# Exploring a minibinder's interface with a Colwellia STAS domain protein

The target, a STAS domain protein from Colwellia: MSKANIVLNHGTLTVSGQLSRHSVAHIKNSEYVNWFAHGAINVDLSDVSKVDTAGLAWLFYLLEQAAHHSCQLSFSNIPEKLTKLITLSGVDGLLPITCD

The starting design, a 79-residue minibinder: SYVFGIPLLTIIKARLALLVKLLLESEKKSHQEFFADQIIEAYQKTGISRKDFRRQVEIVQKGSDNPKVKAMLLKALNQ

Predicted starting complex, target first:
Amino acid sequence: MSKANIVLNHGTLTVSGQLSRHSVAHIKNSEYVNWFAHGAINVDLSDVSKVDTAGLAWLFYLLEQAAHHSCQLSFSNIPEKLTKLITLSGVDGLLPITCD
Amino acid sequence: SYVFGIPLLTIIKARLALLVKLLLESEKKSHQEFFADQIIEAYQKTGISRKDFRRQVEIVQKGSDNPKVKAMLLKALNQ
């Protein structure tokens, strides 16, 4: 189905499935508060199967929410399709990327 | 406020521009209205300046054929 699955474990927020307009709409405000109560979170994107511009916009929304909670947010395992989308959208360098 | 040395305002402006692109690319009017609502919410709940918001509203005025979303954004700009 089109919903994203998001699991927090030991400071890593693992995102799987599709990142699109419908797939993140179900996420409750209380989940954002819970995730960003940690001082630092890494968002692992290795299991994301599809992403579009709405999914990219949501990643920026995550950055804004993390900043409001004084949480240091970073992203890892960026799918190639997402890297291409970032370049096509003209937002290169704006997502904090961590390499292992 | 900064995010890894990038001003938070830069992140907010990037998201605003993506939402405008989504509005203009959407064929369904319900999707266009959804993104218009998100554009307005971003303006209302962040520190984006009226000048920066106006620039994005003008892009929608020129690019959209949906009078409802055009009116929604003009109303938000003029409040």

The site centered on a target helix bearing Thr53, Ala54, Leu56, Ala57, Phe60, Tyr61, Leu63 and Glu64, a largely nonpolar face with one negative charge. The target's loop residues Leu94 and Pro96 lay toward one end, and its Arg21 toward the other. The binder laid its first helix along this face, while its opening loop reached Pro96 and its second helix met Arg21.

Every structure and change in binding described here was computed by a predictive model, with nothing measured at the bench.

## 1. Phenylalanine 4 to leucine

In the binder's opening loop, Phe4 rested against the target's Gln72, Leu73, Ser74 and Pro96. With leucine there, predicted affinity was essentially unchanged, and the start remained the working design. Leu4 touched only Pro96, suggesting that the ring's other contacts added little.

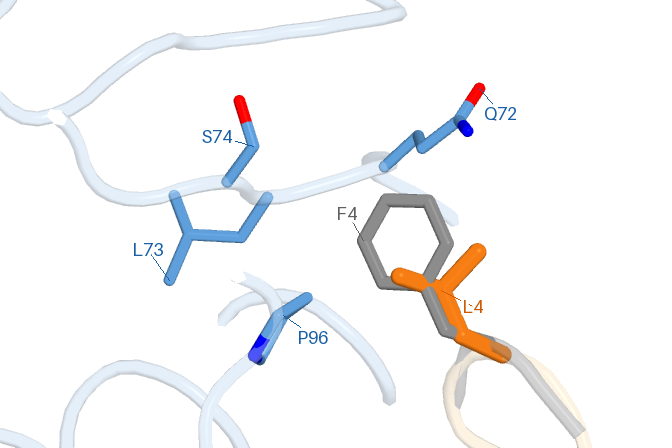
Phenylalanine 4 to leucine, with the old side chain in gray, the new one in orange, and the target's Gln72, Leu73, Ser74 and Pro96 in blue. Each close-up shows one of several predicted models, with close polar atoms joined by dashes; the text counts only contacts that most of the models share.

## 2. Phenylalanine 4 to tyrosine and leucine 8 to tyrosine

This mutant changed the same loop residue along with Leu8, which lay against the target's Glu64 and Ala67 from the first helix. It ranked lower. Tyr8 kept both partners, while Tyr4 kept only Pro96. Leucine had shed the same loop contacts harmlessly, so the contacts do not explain the drop.

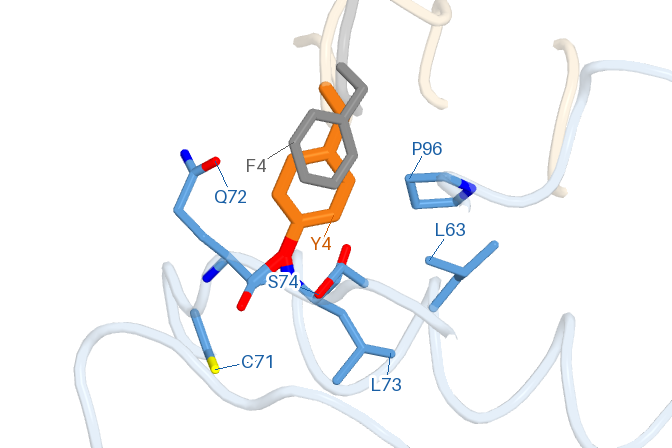
Phenylalanine 4 to tyrosine, near the target's Gln72, Leu73, Ser74 and Pro96.

## 3. Leucine 18 to valine and leucine 22 to tyrosine

Farther along the first helix, Leu18 covered the target's Thr53, Leu56, Ala57 and Phe60, and Leu22 met Thr53 and Ala54. Replacing both made a far poorer predicted binder. Val18 reached only Ala57 and Tyr22 only Thr53, and new contacts from the binder's Leu19, Lys21 and Phe35 did not compensate. Valine may have been too short, tyrosine too bulky, or both.

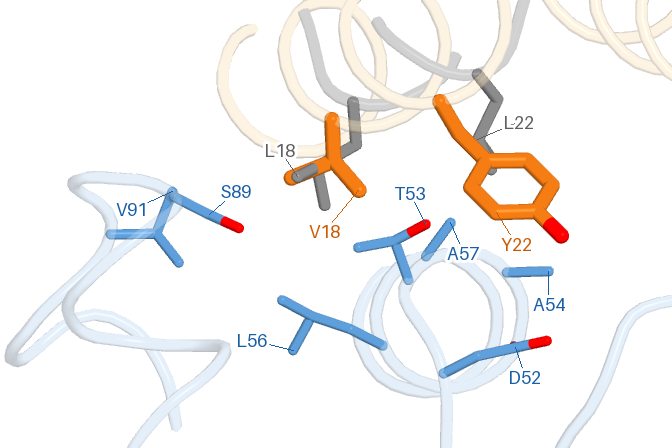
Leucine 18 to valine and leucine 22 to tyrosine, facing the target's Thr53, Ala54, Leu56 and Ala57.

## 4. Isoleucine 6 to leucine and leucine 8 to phenylalanine

The binder's loop residue Ile6 leaned on the target's Leu94, and Leu8 on Glu64 and Ala67. Predicted affinity decreased with these replacements. Phe8 held the same partners, but Leu6 found no lasting contact, Phe4 left Pro96, and the binder's Ile11 left Leu94. Either replacement could have unsettled this end of the interface.

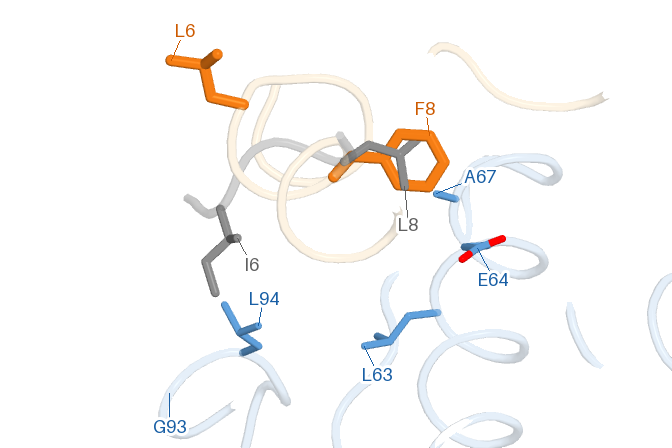
Isoleucine 6 to leucine and leucine 8 to phenylalanine, with the target's Glu64, Ala67 and Leu94.

## 5. Arginine 15 to leucine

From the middle of the first helix, Arg15 stretched over the target's Ala57, Phe60 and Tyr61 and formed a salt bridge with Glu64. The leucine mutant was much less likely to bind, by the model. Leu15 retained only Ala57 and Phe60, and Leu18 slipped off Thr53. Nonpolar packing apparently could not replace arginine's reach and charge.

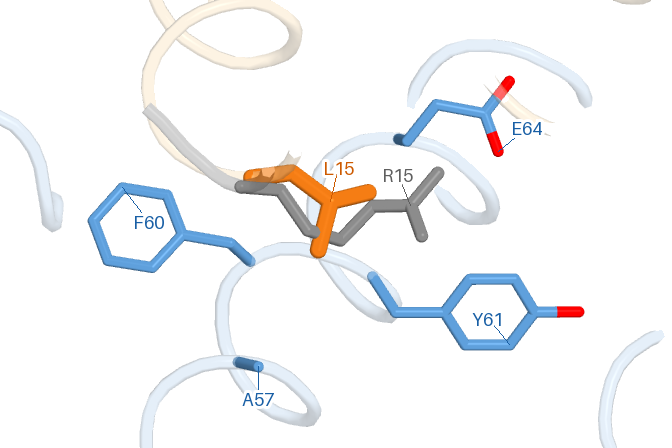
Arginine 15 to leucine, beside the target's Ala57, Phe60, Tyr61 and Glu64.

## 6. Arginine 15 to glycine

Glycine removed the whole side chain that had bridged to the target's Glu64. This mutant ranked far lower, and the model could not place it reliably. Besides losing arginine's interactions, it may have had a looser helix, since glycine makes a backbone flexible.

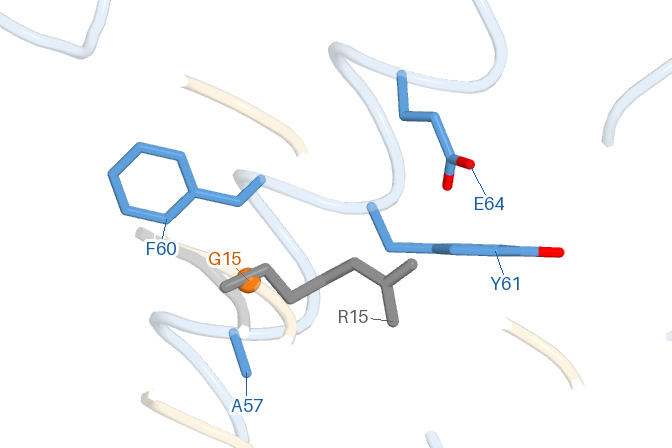
Arginine 15 to glycine, with the target's Ala57, Phe60, Tyr61 and Glu64.

## 7. Isoleucine 11 to histidine

Ile11, on the first helix, nestled among the target's Phe60, Leu63 and Leu94. Histidine here was predicted to be harmful. It kept all three neighbors and added a hydrogen bond to the Leu94 backbone, while Phe4 lost Leu73. That bond probably did not repay the cost of putting a polar ring in greasy surroundings.

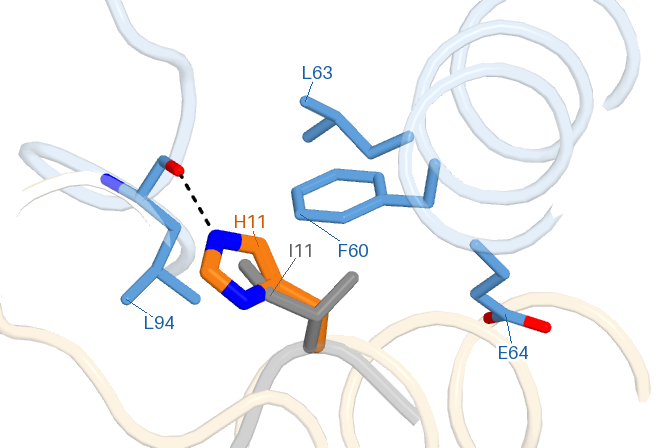
Isoleucine 11 to histidine, among the target's Phe60, Leu63, Glu64 and Leu94.

## 8. Alanine 14 to isoleucine and arginine 15 to lysine

The binder's Ala14 sat against the target's Phe60, next to Arg15 and its salt bridge. Predicted affinity decreased sharply when both were replaced, and no dependable bound arrangement emerged. Crowding at position 14 and a shorter charged side chain at 15 were both plausible causes.

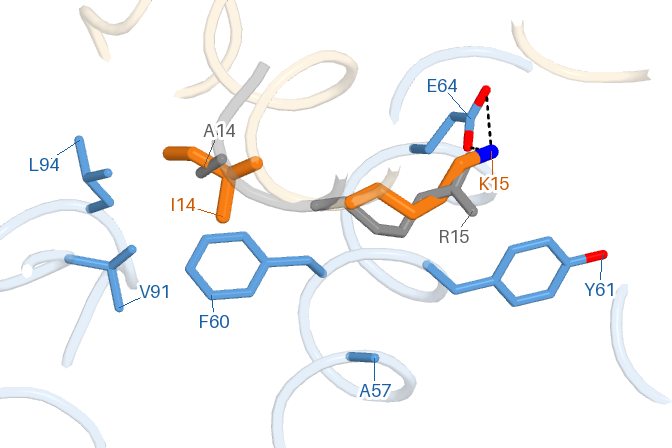
Alanine 14 to isoleucine and arginine 15 to lysine, near the target's Phe60, Glu64, Val91 and Leu94.

## 9. Arginine 15 to tyrosine

This replacement put an aromatic ring where arginine had met the target's Phe60, Tyr61 and Glu64. The result was a much poorer predicted binder, with no clear position on the target. A rigid, neutral ring presumably could not stand in for a flexible partner to the glutamate.

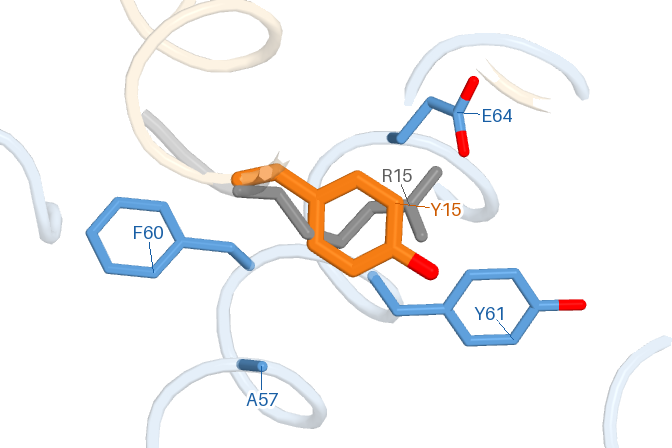
Arginine 15 to tyrosine, opposite the target's Ala57, Phe60, Tyr61 and Glu64.

## 10. Alanine 14 to tryptophan

Here the methyl group touching the target's Phe60 became the largest side chain available. By the model, the mutant was far less likely to bind, and its placement was uncertain. The two helices probably sat too close together to admit tryptophan.

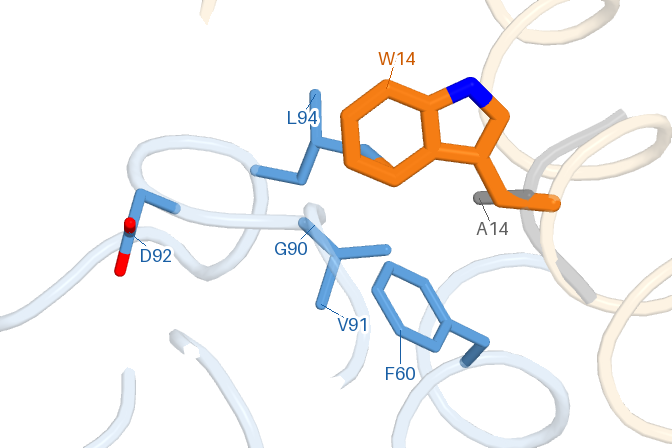
Alanine 14 to tryptophan, with the target's Phe60, Val91 and Leu94.

## 11. Arginine 15 to alanine and leucine 22 to methionine

Arg15 had paired with the target's Glu64, while Leu22 covered Thr53 and Ala54. The double mutant ranked far below the working design and settled into no convincing complex. Given the earlier mutants, losing arginine was probably enough, leaving methionine's effect unknown.

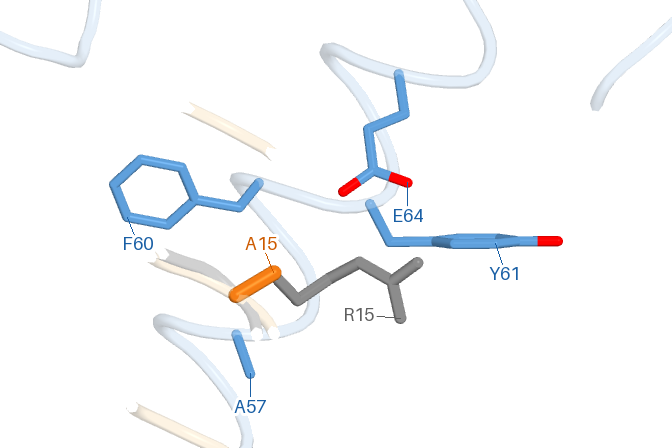
Arginine 15 to alanine, laid onto the earlier design's pose beside the target's Ala57, Phe60, Tyr61 and Glu64.

## 12. Threonine 10 to tryptophan

Early in the first helix, Thr10 touched only the target's Leu94. Tryptophan was predicted to be harmless but offered no clear gain, so it was not kept. It too touched only Leu94, suggesting an edge position with room to spare.

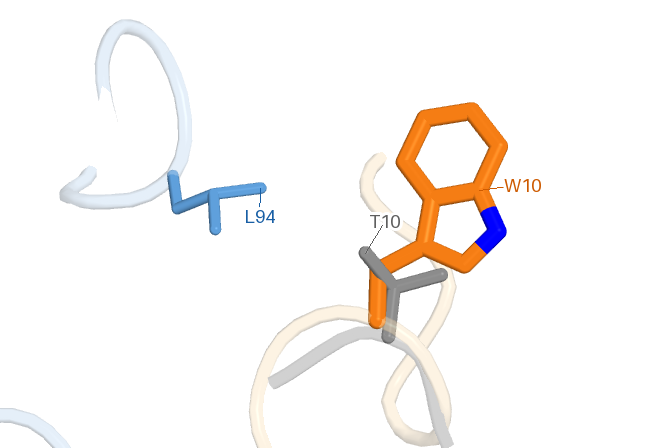
Threonine 10 to tryptophan, next to the target's Leu94.

## 13. Arginine 15 to lysine

Lysine, now as the sole replacement, preserved the positive charge that had faced the target's Glu64. Predicted affinity decreased steeply, and the model found no trustworthy way to seat the binder. Charge alone therefore seemed insufficient. Arginine's extra length and flat, hydrogen-bonding guanidinium group likely mattered too.

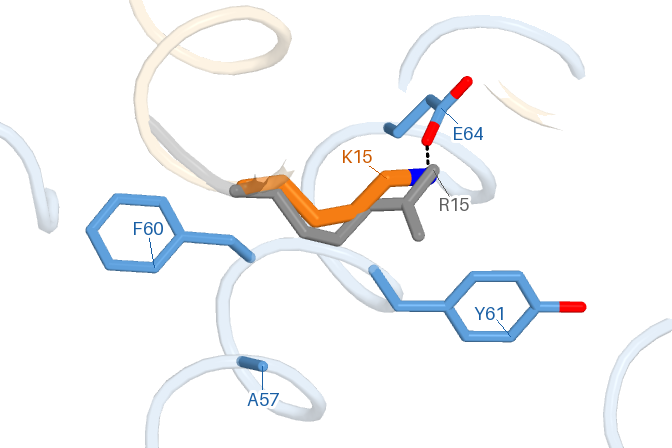
Arginine 15 to lysine, alongside the target's Ala57, Phe60, Tyr61 and Glu64.

## 14. Phenylalanine 4 to asparagine and isoleucine 12 to histidine

Phe4 had contacted the target's Gln72, Leu73, Ser74 and Pro96, while Ile12 on the first helix pressed against Glu64. This mutant ranked higher and became the working design.

Asn4 touched only Pro96, and His12 both packed against Glu64 and hydrogen-bonded to it. The binder's Lys21 gained contact with Thr53 and a hydrogen bond to the target's Ser89, although Leu8 lost Glu64, Arg15 lost Ala57 and Leu18 lost Thr53. Giving the glutamate a polar partner is a reasonable explanation, but neither replacement was tested alone.

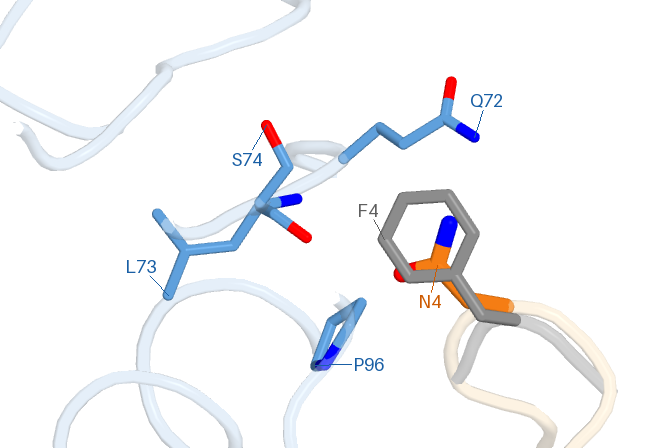
Phenylalanine 4 to asparagine, with the target's Gln72, Leu73, Ser74 and Pro96.

## 15. Phenylalanine 34 to tyrosine

On the working design's second helix, Phe34 only grazed the target's Arg21. Adding a hydroxyl made a better predicted binder, and tyrosine was carried forward. Tyr34 had no consistent target partner in this mutant, so the contacts leave the gain unexplained.

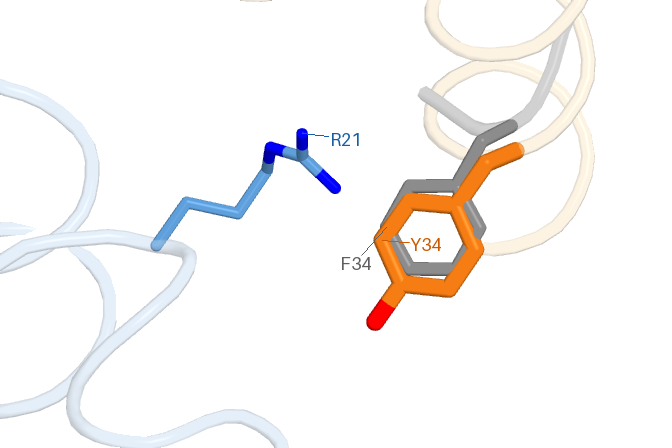
Phenylalanine 34 to tyrosine, shown with the target's Arg21.

## 16. Isoleucine 11 to tryptophan and histidine 31 to glutamate

Ile11 occupied the patch formed by the target's Phe60, Leu63 and Leu94, while His31 on the second helix brushed Arg21. Together, the replacements were predicted to be harmful and were dropped. Trp11 touched Phe60, Leu63 and Pro96, trading its packing against Leu94 for a backbone hydrogen bond. Glu31 remained only loosely in touch with Arg21. The binder's Leu8, Arg15 and Leu18 all gained packing, so the contacts give no simple explanation, though tryptophan may have fitted the patch less well.

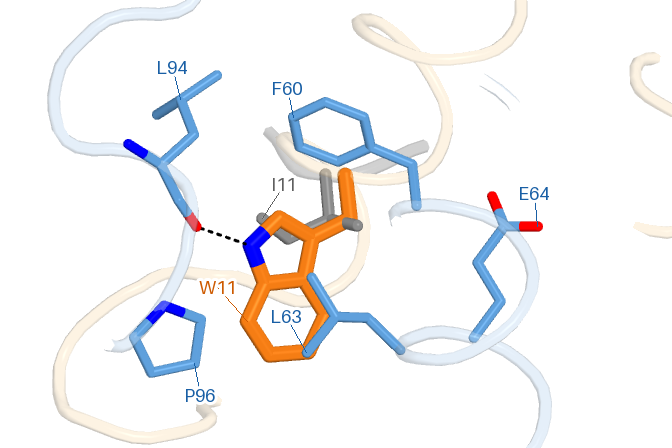
Isoleucine 11 to tryptophan, among the target's Phe60, Leu63, Leu94 and Pro96.

## 17. Leucine 22 to alanine

Leu22 lay over the target's Thr53 and Ala54. Predicted affinity increased when it was trimmed to alanine, and the replacement was kept. Ala22 retained both partners. Elsewhere the binder's Val3, Leu18 and Leu19 picked up Leu63, Thr53 and Ala57 respectively, while Leu8 lost Ala67. The smaller side chain may have let the helices settle closer.

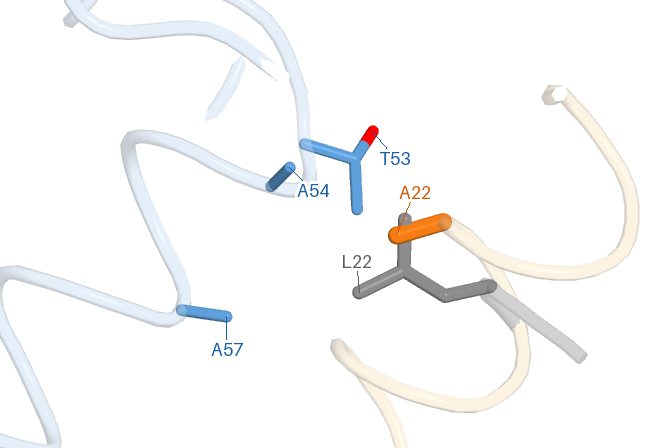
Leucine 22 to alanine, facing the target's Thr53, Ala54 and Ala57.

## The resulting design

The best design overall carried Asn4, His12, Ala22 and Tyr34. It ranked far higher than the start, and its interface was predicted with confidence. In that model the binder's Glu25 hydrogen-bonded to the target's Thr53, while His31, Tyr34 and Phe35 on the second helix together covered the target's Arg21, His22, Val24, Ala25 and Ala54.

Its sequence: SYVNGIPLLTIHKARLALLVKALLESEKKSHQEYFADQIIEAYQKTGISRKDFRRQVEIVQKGSDNPKVKAMLLKALNQ

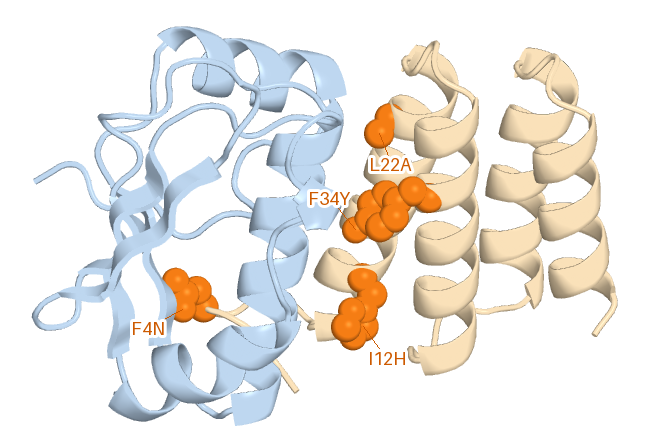
The whole final complex, with the target in pale blue, the binder in pale orange and the side chains that differ from the start as orange spheres.

## What this target wants from a binder

The predictions favored a helix running across the target's Phe60, with arginine at binder position 15 reaching Glu64. Every substitute tried there, even lysine, ranked far lower. Around it, they favored nonpolar isoleucine at 11, small alanines at 14 and 22, and probably a full-length leucine at 18. Histidine at 12, a second polar partner for Glu64, was favored in combination with asparagine at 4. Tyrosine was preferred at 34 for unclear reasons, and positions 4 and 10 tolerated some change.

By the model, the things to avoid were losing Arg15, adding bulk at 14 and placing a polar ring at 11. Aromatic residues at 8 and 22 were also suspect, though they were only tried alongside other replacements.